# Nanobody recognition of a DinB-like domain

The target is a DinB-like domain-containing protein from Christiangramia.

Target sequence: MKNRTENIIKSLSEVFEGEPWYGDSVMRKLENVPYVIGYKTCNPESHSAAQIVGHLIAWKTFAIEKLKCNDEFSIEIDTEKDWPDIKVHTQEEWEALKRKLVAAQSEIYKCLNKKEDDSYLEEKVNGKDYDFYSLLNGVIQHDIYHLGQIGLIESQLKKKEMNPGIFRD

Starting nanobody (both chains are numbered sequentially): EVQLQASGGGLVQAGGSLRLSCAASRSLSLFLNMGWYRQAPGKQRELVASIDLDGSTKYPDSVKGRFAISRDNAENTVYLQMNSLKPEDTAVYYCNTIDITNREFWGQGTQVTVSS

Here is the predicted structure of the unmutated complex.
């Protein structure tokens, strides 16, 4: 019986590609972000939407590797593995990045569908002080957190493009 | 929860062409794979074309070079262009997807009849 895993999949799906109570899912938001906004930053010290997508891919990949018991995989905070150097200069590159995000999300679902029951949720993630239940709940929370950031970036950059003198690139 | 609507079938003379359409109820960007299958009377359902998330296509030898799968993300529609049709292509054609959650969905069939 996999009731907890099925509920996690429903929550992951609602946030990533579904219709969450609070508004846009991750993918609905990204479908409406044009590539010219996707690679720009609001200021030199902030991340672009594309960099945030790369970061989401990185941590979804972390979850995938741990679910597959690839214990040697790790990501150190504030390194290139945490925040990959994402270069998006064309519409095609932006679409390809979004496809990589979809592929990562789908691989999480595939890993969870292969579980026979919920017992793995209480197992510690190798190298961490938390279990898989916390990891997967964290993936859900991470999508919501960064979705809010992407929405704010989109809003600020659309305002900046309408009034270019306000933001002092 | 994914709904697929296949259309465009009909009667066509051998050597002719036909284009099938499969309209999806969700964005095509959320499908890992989309394909067309066919089933002739007394035969098993067989793949005739597929396209994956990255746009890579697959065709069996029986239709390769004659059939082409394509998609239009703006219309949420997948197409099957069928050229140089033969009587052996007569079948009910079905579209199919594997969505992001790895679940399979099927549309209703559309009849293609190729007369000699």
């Amino acid at each position: 019986m996999k009731n907890r895993t099925e509920n996690i999949i429903k929550s992951l799906s609602e946030v990533f590609e579904g219709e969450p109570w609070y508004g846009d899912s991750v993918m609905r938001k990204l479908e409406n972000v044009p590539y010219v906004i996707g690679y720009k930053t609001c200021n030199p010290e902030s991340h672009s939407a594309a960099q945030i997508v790369g970061h989401l891919i990185a941590w979804k990949t972390f979850a995938i590797e741990k679910l597959k018991c690839n214990d040697e995989f790790s990501i150190e905070i504030d390194t290139e593995k945490d925040w990959p150097d994402i270069k998006v200069h064309t519409q095609e590159e932006w679409e390809a990045l979004k496809r990589k995000l979809v592929a990562a999300q789908s691989e999480i679902y595939k890993c969870l569908n292969k579980k026979e029951d919920d017992s793995y949720l209480e197992e510690k993630v190798n190298g961490k002080d938390y279990d898989f239940y916390s990891l997967l709940n964290g993936v859900i929370q991470h999508d919501i957190y960064h979705l809010g950031q992407i929405g704010l970036i989109e809003s600020q950059l659309k305002k900046k493009e309408m009034n270019p003198g306000i933001f002092r690139d | 929860e994914v709904q697929l609507q296949a259309s465009g079938g009909g009667l066509v003379q051998a050597g002719g062409s036909l284009r099938l359409s499969c309209a999806a109820s969700r964005s095509l960007s959320l499908f890992l794979n989309m394909g067309w299958y066919r089933q002739a009377p007394g035969k098993q359902r067989e793949l005739v074309a597929s396209i994956d998330l990255d746009g890579s296509t697959k065709y069996p030898d029986s239709v390769k070079g004659r059939f082409a799968i394509s998609r239009d993300n703006a219309e949420n529609t997948v197409y099957l262009q069928m050229n140089s049709l033969k009587p052996e292509d007569t079948a009910v054609y079905y579209c199919n997807t594997i969505d992001i959650t790895n679940r399979e969905f099927w549309g209703q069939g559309t009849q293609v009849t190729v007369s000699s």

All structures and binding changes described here are computed predictions, not measurements.

## CDR3 and the target helices

The N102L mutant should bind less avidly than the starting design, which serves as the reference. In the binder's CDR3, Asn102 hydrogen-bonds to the target's Ser106, including its backbone. Leucine rests against target Lys110 instead, a nonpolar contact that apparently cannot repay the lost bonds.

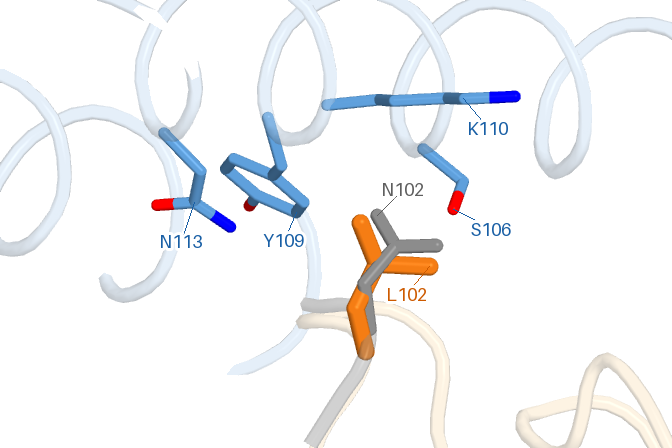
N102L beside target Ser106 and Lys110, with the old side chain gray, the new one orange and the target blue. Throughout, dashed lines are the polar contacts of just the one model drawn; the text counts only contacts that most of the models share.

If I100W is made, binding is likely to be far poorer. The binder's Ile100 lies against target Phe16, Glu17, Val102, Gln105, Ser106 and Tyr109, and its backbone hydrogen-bonds to Ser106. Tryptophan yields no reliable binding mode, suggesting that this space cannot admit an indole ring.

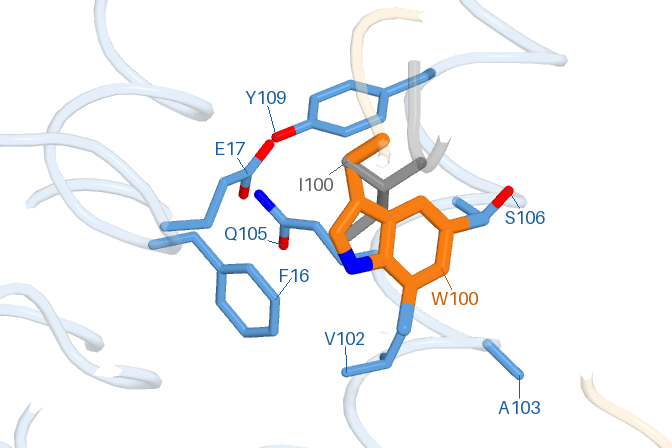
I100W among target Phe16, Val102, Ser106 and Tyr109.

For I100H, the predicted affinity is sharply down. Histidine is smaller than tryptophan, yet again the complex cannot be modelled with confidence. A flat, polar ring is probably a poor substitute for branched hydrocarbon here.

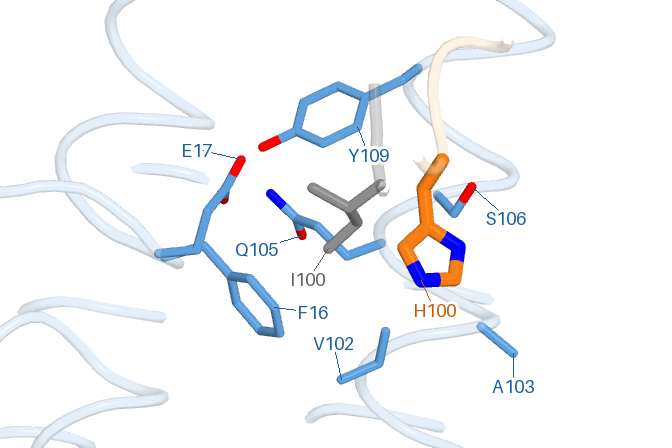
I100H overlaid on the reference pose, near target Phe16, Val102 and Tyr109.

## Contacts across the three loops

In a word, the prediction for L30Y is worse. In CDR1, Leu30 touches the target's Glu17 and Met27. Tyrosine keeps both partners and adds packing and a hydrogen bond with Glu31, so the contacts alone do not explain the loss.

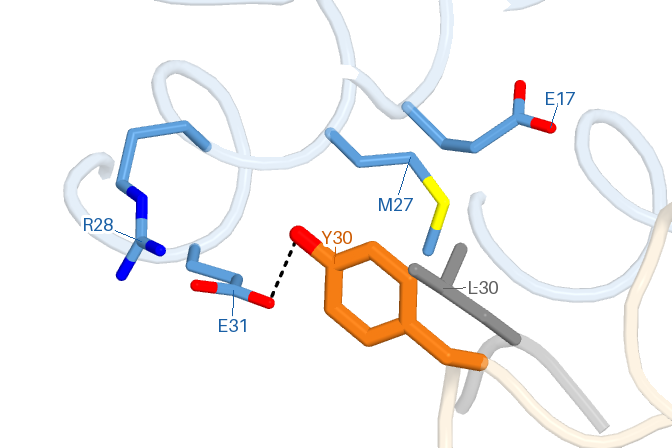
L30Y beside target Glu17, Met27 and Glu31.

On this prediction, I100T would weaken binding. Threonine hydrogen-bonds to target Glu17 and still meets Ser106 and Tyr109, but gives up Phe16, Val102 and Gln105. The pose shifts, bringing the binder's Arg26 against target Glu31 and the like-charged Arg28. Binder Leu30 leaves Glu17, Leu53 leaves Val102, and Asp54 loses its salt bridge to Arg99. Isoleucine thus seems to seat the other loops as well as its own.

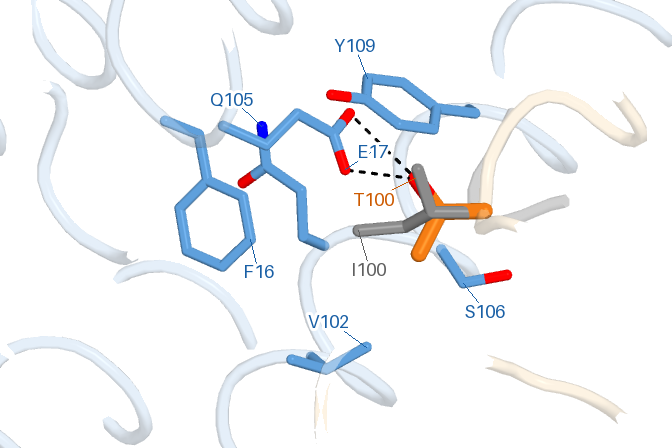
I100T among target Glu17, Ser106 and Tyr109.

D54G appears inconsequential for predicted binding. Glycine removes the CDR2 salt bridge and only grazes the target's Arg99. The ion pair may be worth little because water competes for both charges.

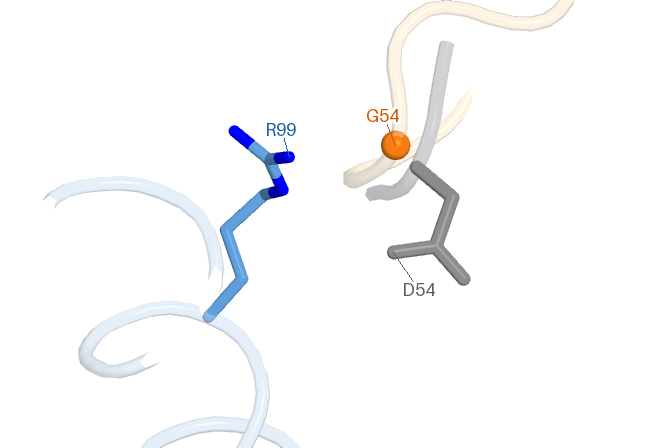
D54G beside target Arg99.

The S27D/N102L mutant should bind far less avidly than the reference. The binder's Ser27 hydrogen-bonds to target Glu31 and its Asn102 to Ser106; with both replaced, no dependable pose emerges. N102L alone costs less, so the aspartate plausibly adds to the damage by setting a negative charge near Glu31.

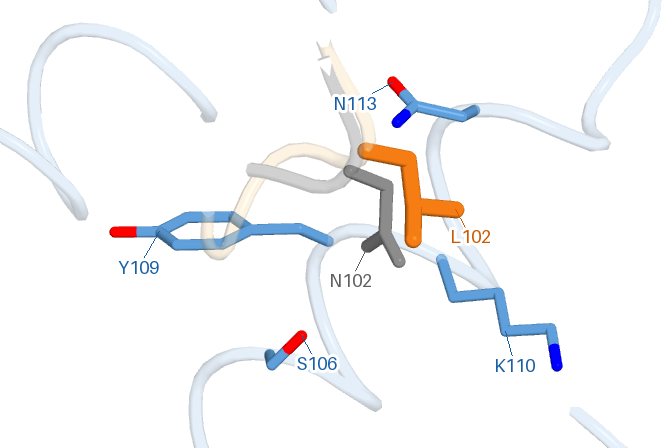
N102L from S27D/N102L, overlaid on the reference pose near target Ser106 and Lys110.

With S29R/T101Q, binding is likely to be better. In CDR1, Arg29 trades serine's hydrogen bond to target Glu31 for a salt bridge with Glu95, despite the nearby positive charge of Lys98. In CDR3, Gln101 keeps threonine's contact with target Tyr109 and adds a hydrogen bond to Ser13. Both longer side chains reach new polar partners, but their contributions cannot be separated. This mutant becomes the reference.

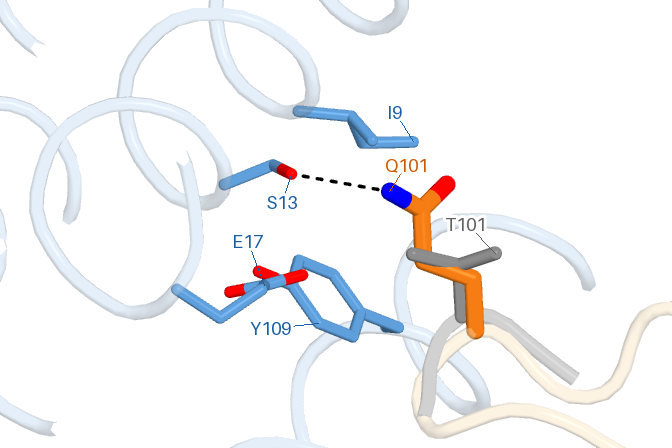
T101Q from S29R/T101Q, beside target Ser13 and Tyr109.

For I100Y, the predicted affinity falls steeply. Isoleucine's contacts, from target Phe16 to Tyr109, give way to an uncertain pose. As with tryptophan and histidine, a rigid ring appears to be the wrong shape.

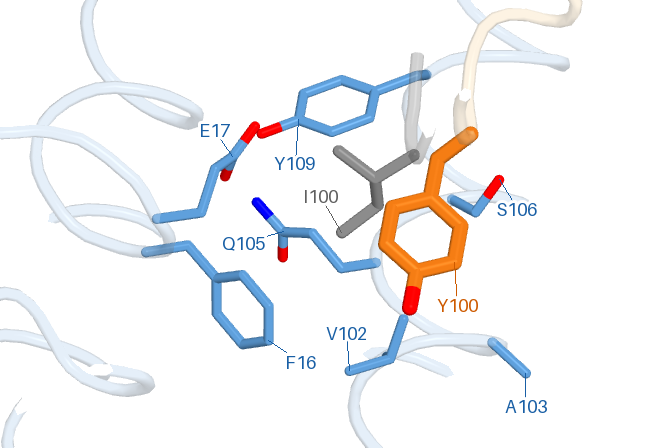
I100Y overlaid on the reference pose, near target Phe16, Val102 and Tyr109.

## The helix from Glu95 to Lys110

The one-word forecast for L32M is better. Like leucine, methionine at this CDR1 position lies against the target's Ser106. The binder's Asn102 also recovers its hydrogen bond to the Ser106 backbone, which the S29R/T101Q model lacks. The flexible, unbranched side chain may let the loops settle more closely. Met32 joins Arg29 and Gln101 in the reference.

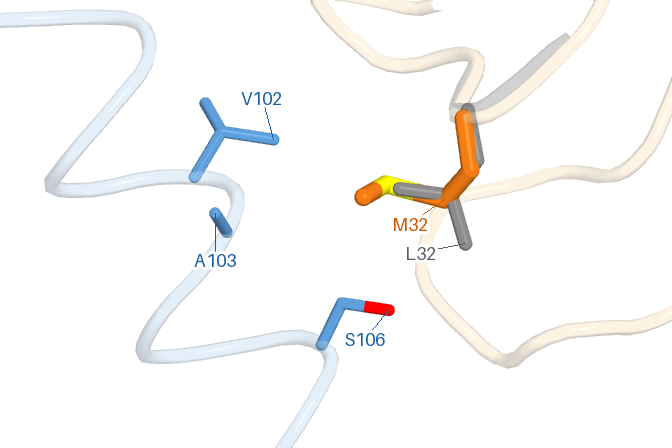
L32M beside target Val102, Ala103 and Ser106.

As modelled, L53F would make binding weaker. In CDR2, Leu53 covers the target's Arg99, Val102 and Ala103. Phenylalanine loses Val102, and the neighbouring Asp54 loses its salt bridge. Since D54G shows that bridge to be dispensable in the starting design, poor fit of the ring is the likelier cause.

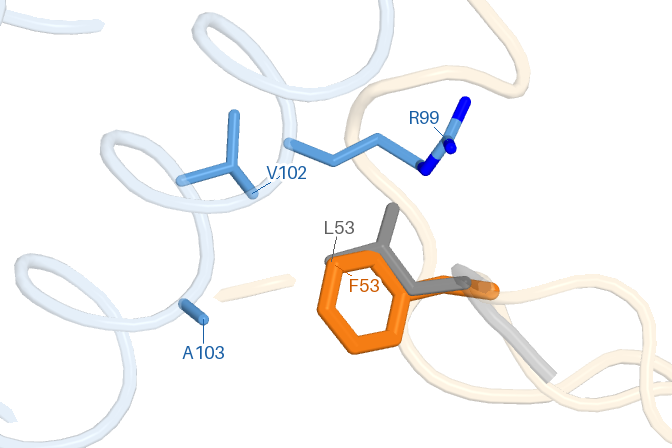
L53F against target Arg99, Val102 and Ala103.

R29S/Q101T appears detrimental to predicted binding. It restores two starting residues while keeping Met32. Ser29 forfeits the salt bridge to target Glu95 and merely brushes Glu31 and Val102. Thr101 retains Tyr109 and forms a backbone hydrogen bond with Asn113, but loses Ser13. The longer pair evidently still helps alongside methionine.

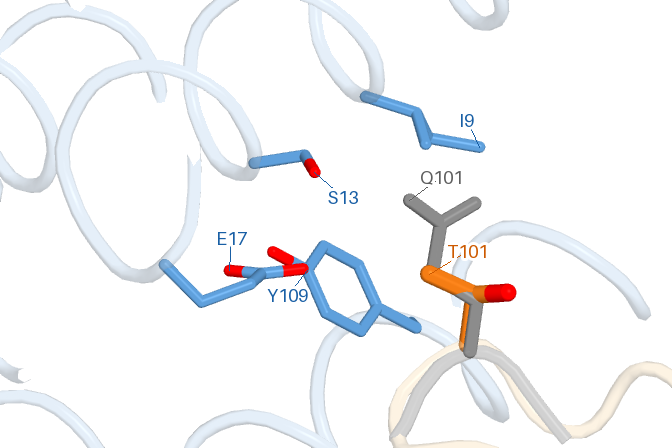
Q101T from R29S/Q101T, beside target Ser13 and Tyr109.

## The CDR3 tip and the CDR2 edge

The I100V/N102G mutant should bind less avidly than the reference. Valine preserves the backbone hydrogen bond to target Ser106 but no longer reaches Phe16 or Val102. Glycine abandons asparagine's bonds to Ser106 and its contact with Lys110. Either shortening could account for the decline.

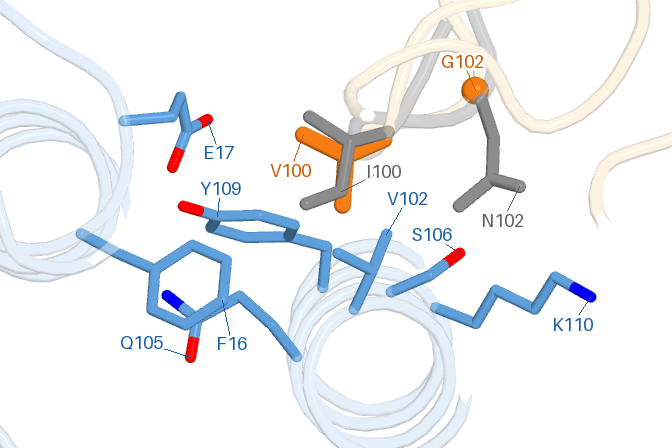
I100V/N102G near target Phe16, Val102, Ser106 and Lys110.

If I100Y is made again, now with Met32 present, binding is likely to be much poorer. Once more, no trustworthy pose results, so methionine does not seem to make room for the ring.

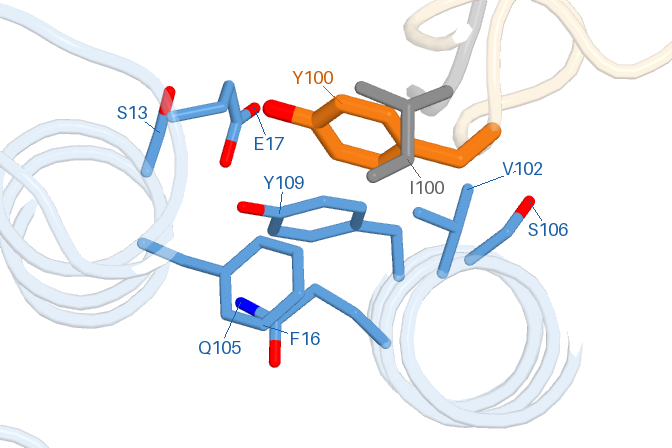
I100Y overlaid on the reference pose, near target Phe16, Ser106 and Tyr109.

For L53S/Q101T, the predicted affinity drops markedly. Ser53 leaves the target's Val102 and Ala103 and scarcely meets Arg99. Thr101 keeps Tyr109 but loses Ser13, and the binder's Arg29 no longer rests on target Glu31. The decline exceeds that of R29S/Q101T, which points toward the loss of leucine's nonpolar surface, although L53S is not tested alone.

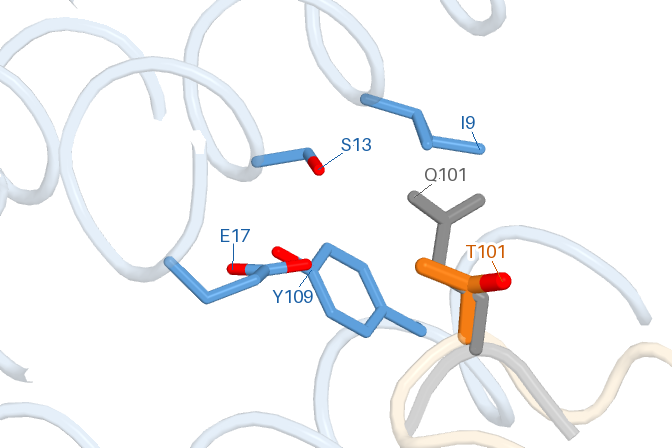
Q101T from L53S/Q101T, beside target Ser13 and Tyr109.

In brief, the prediction for I100K is far worse. No convincing pose is found. Although target Glu17 is nearby, lysine would probably have to bury its charge among the side chains that surround isoleucine.

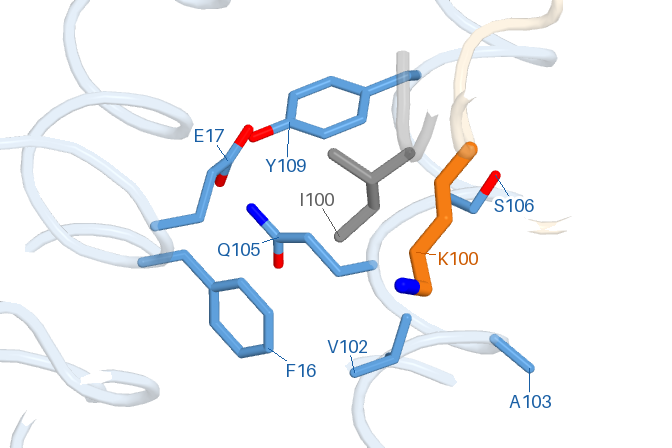
I100K overlaid on the reference pose, near target Phe16, Glu17 and Tyr109.

## The assembled interface

The best design overall is S29R/L32M/T101Q. It is predicted to bind far better than the starting nanobody, and its interface is modelled with confidence.

Final sequence: EVQLQASGGGLVQAGGSLRLSCAASRSLRLFMNMGWYRQAPGKQRELVASIDLDGSTKYPDSVKGRFAISRDNAENTVYLQMNSLKPEDTAVYYCNTIDIQNREFWGQGTQVTVSS

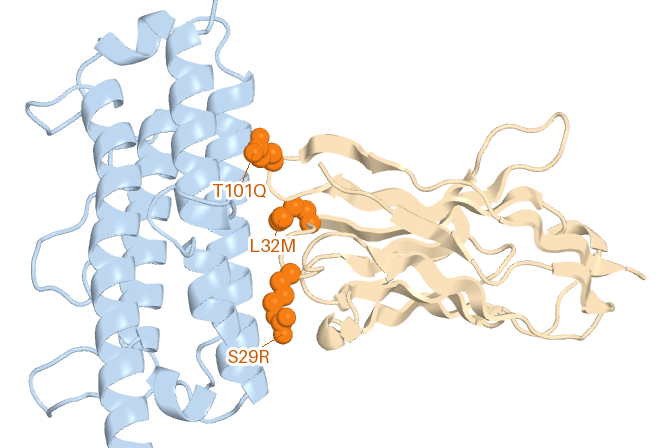
The final complex, with the target pale blue, the binder pale orange and the S29R/L32M/T101Q side chains as orange spheres.

The predictions favor branched, nonpolar side chains of moderate size at the binder's main packing positions. Ile100 is the most demanding, filling the space bounded by target Phe16, Val102 and Tyr109. Leu53 suits the patch at target Val102 and Ala103, and Leu30 suits Glu17 and Met27. Against target Ser106, flexible Met32 is preferred to leucine.

Around these, the predictions favor polar side chains that reach specific partners: Asn102 for target Ser106 and, as a pair, Arg29 for Glu95 and Gln101 for Ser13. The salt bridge from binder Asp54 appears optional. They disfavor aromatic rings at binder positions 30, 53 and 100, polar or charged residues at 100, and giving up the hydrogen bonds of 102. More tentatively, since the evidence comes from double mutants, they argue against shrinking position 53 or placing an acid at 27, near the target's Glu31.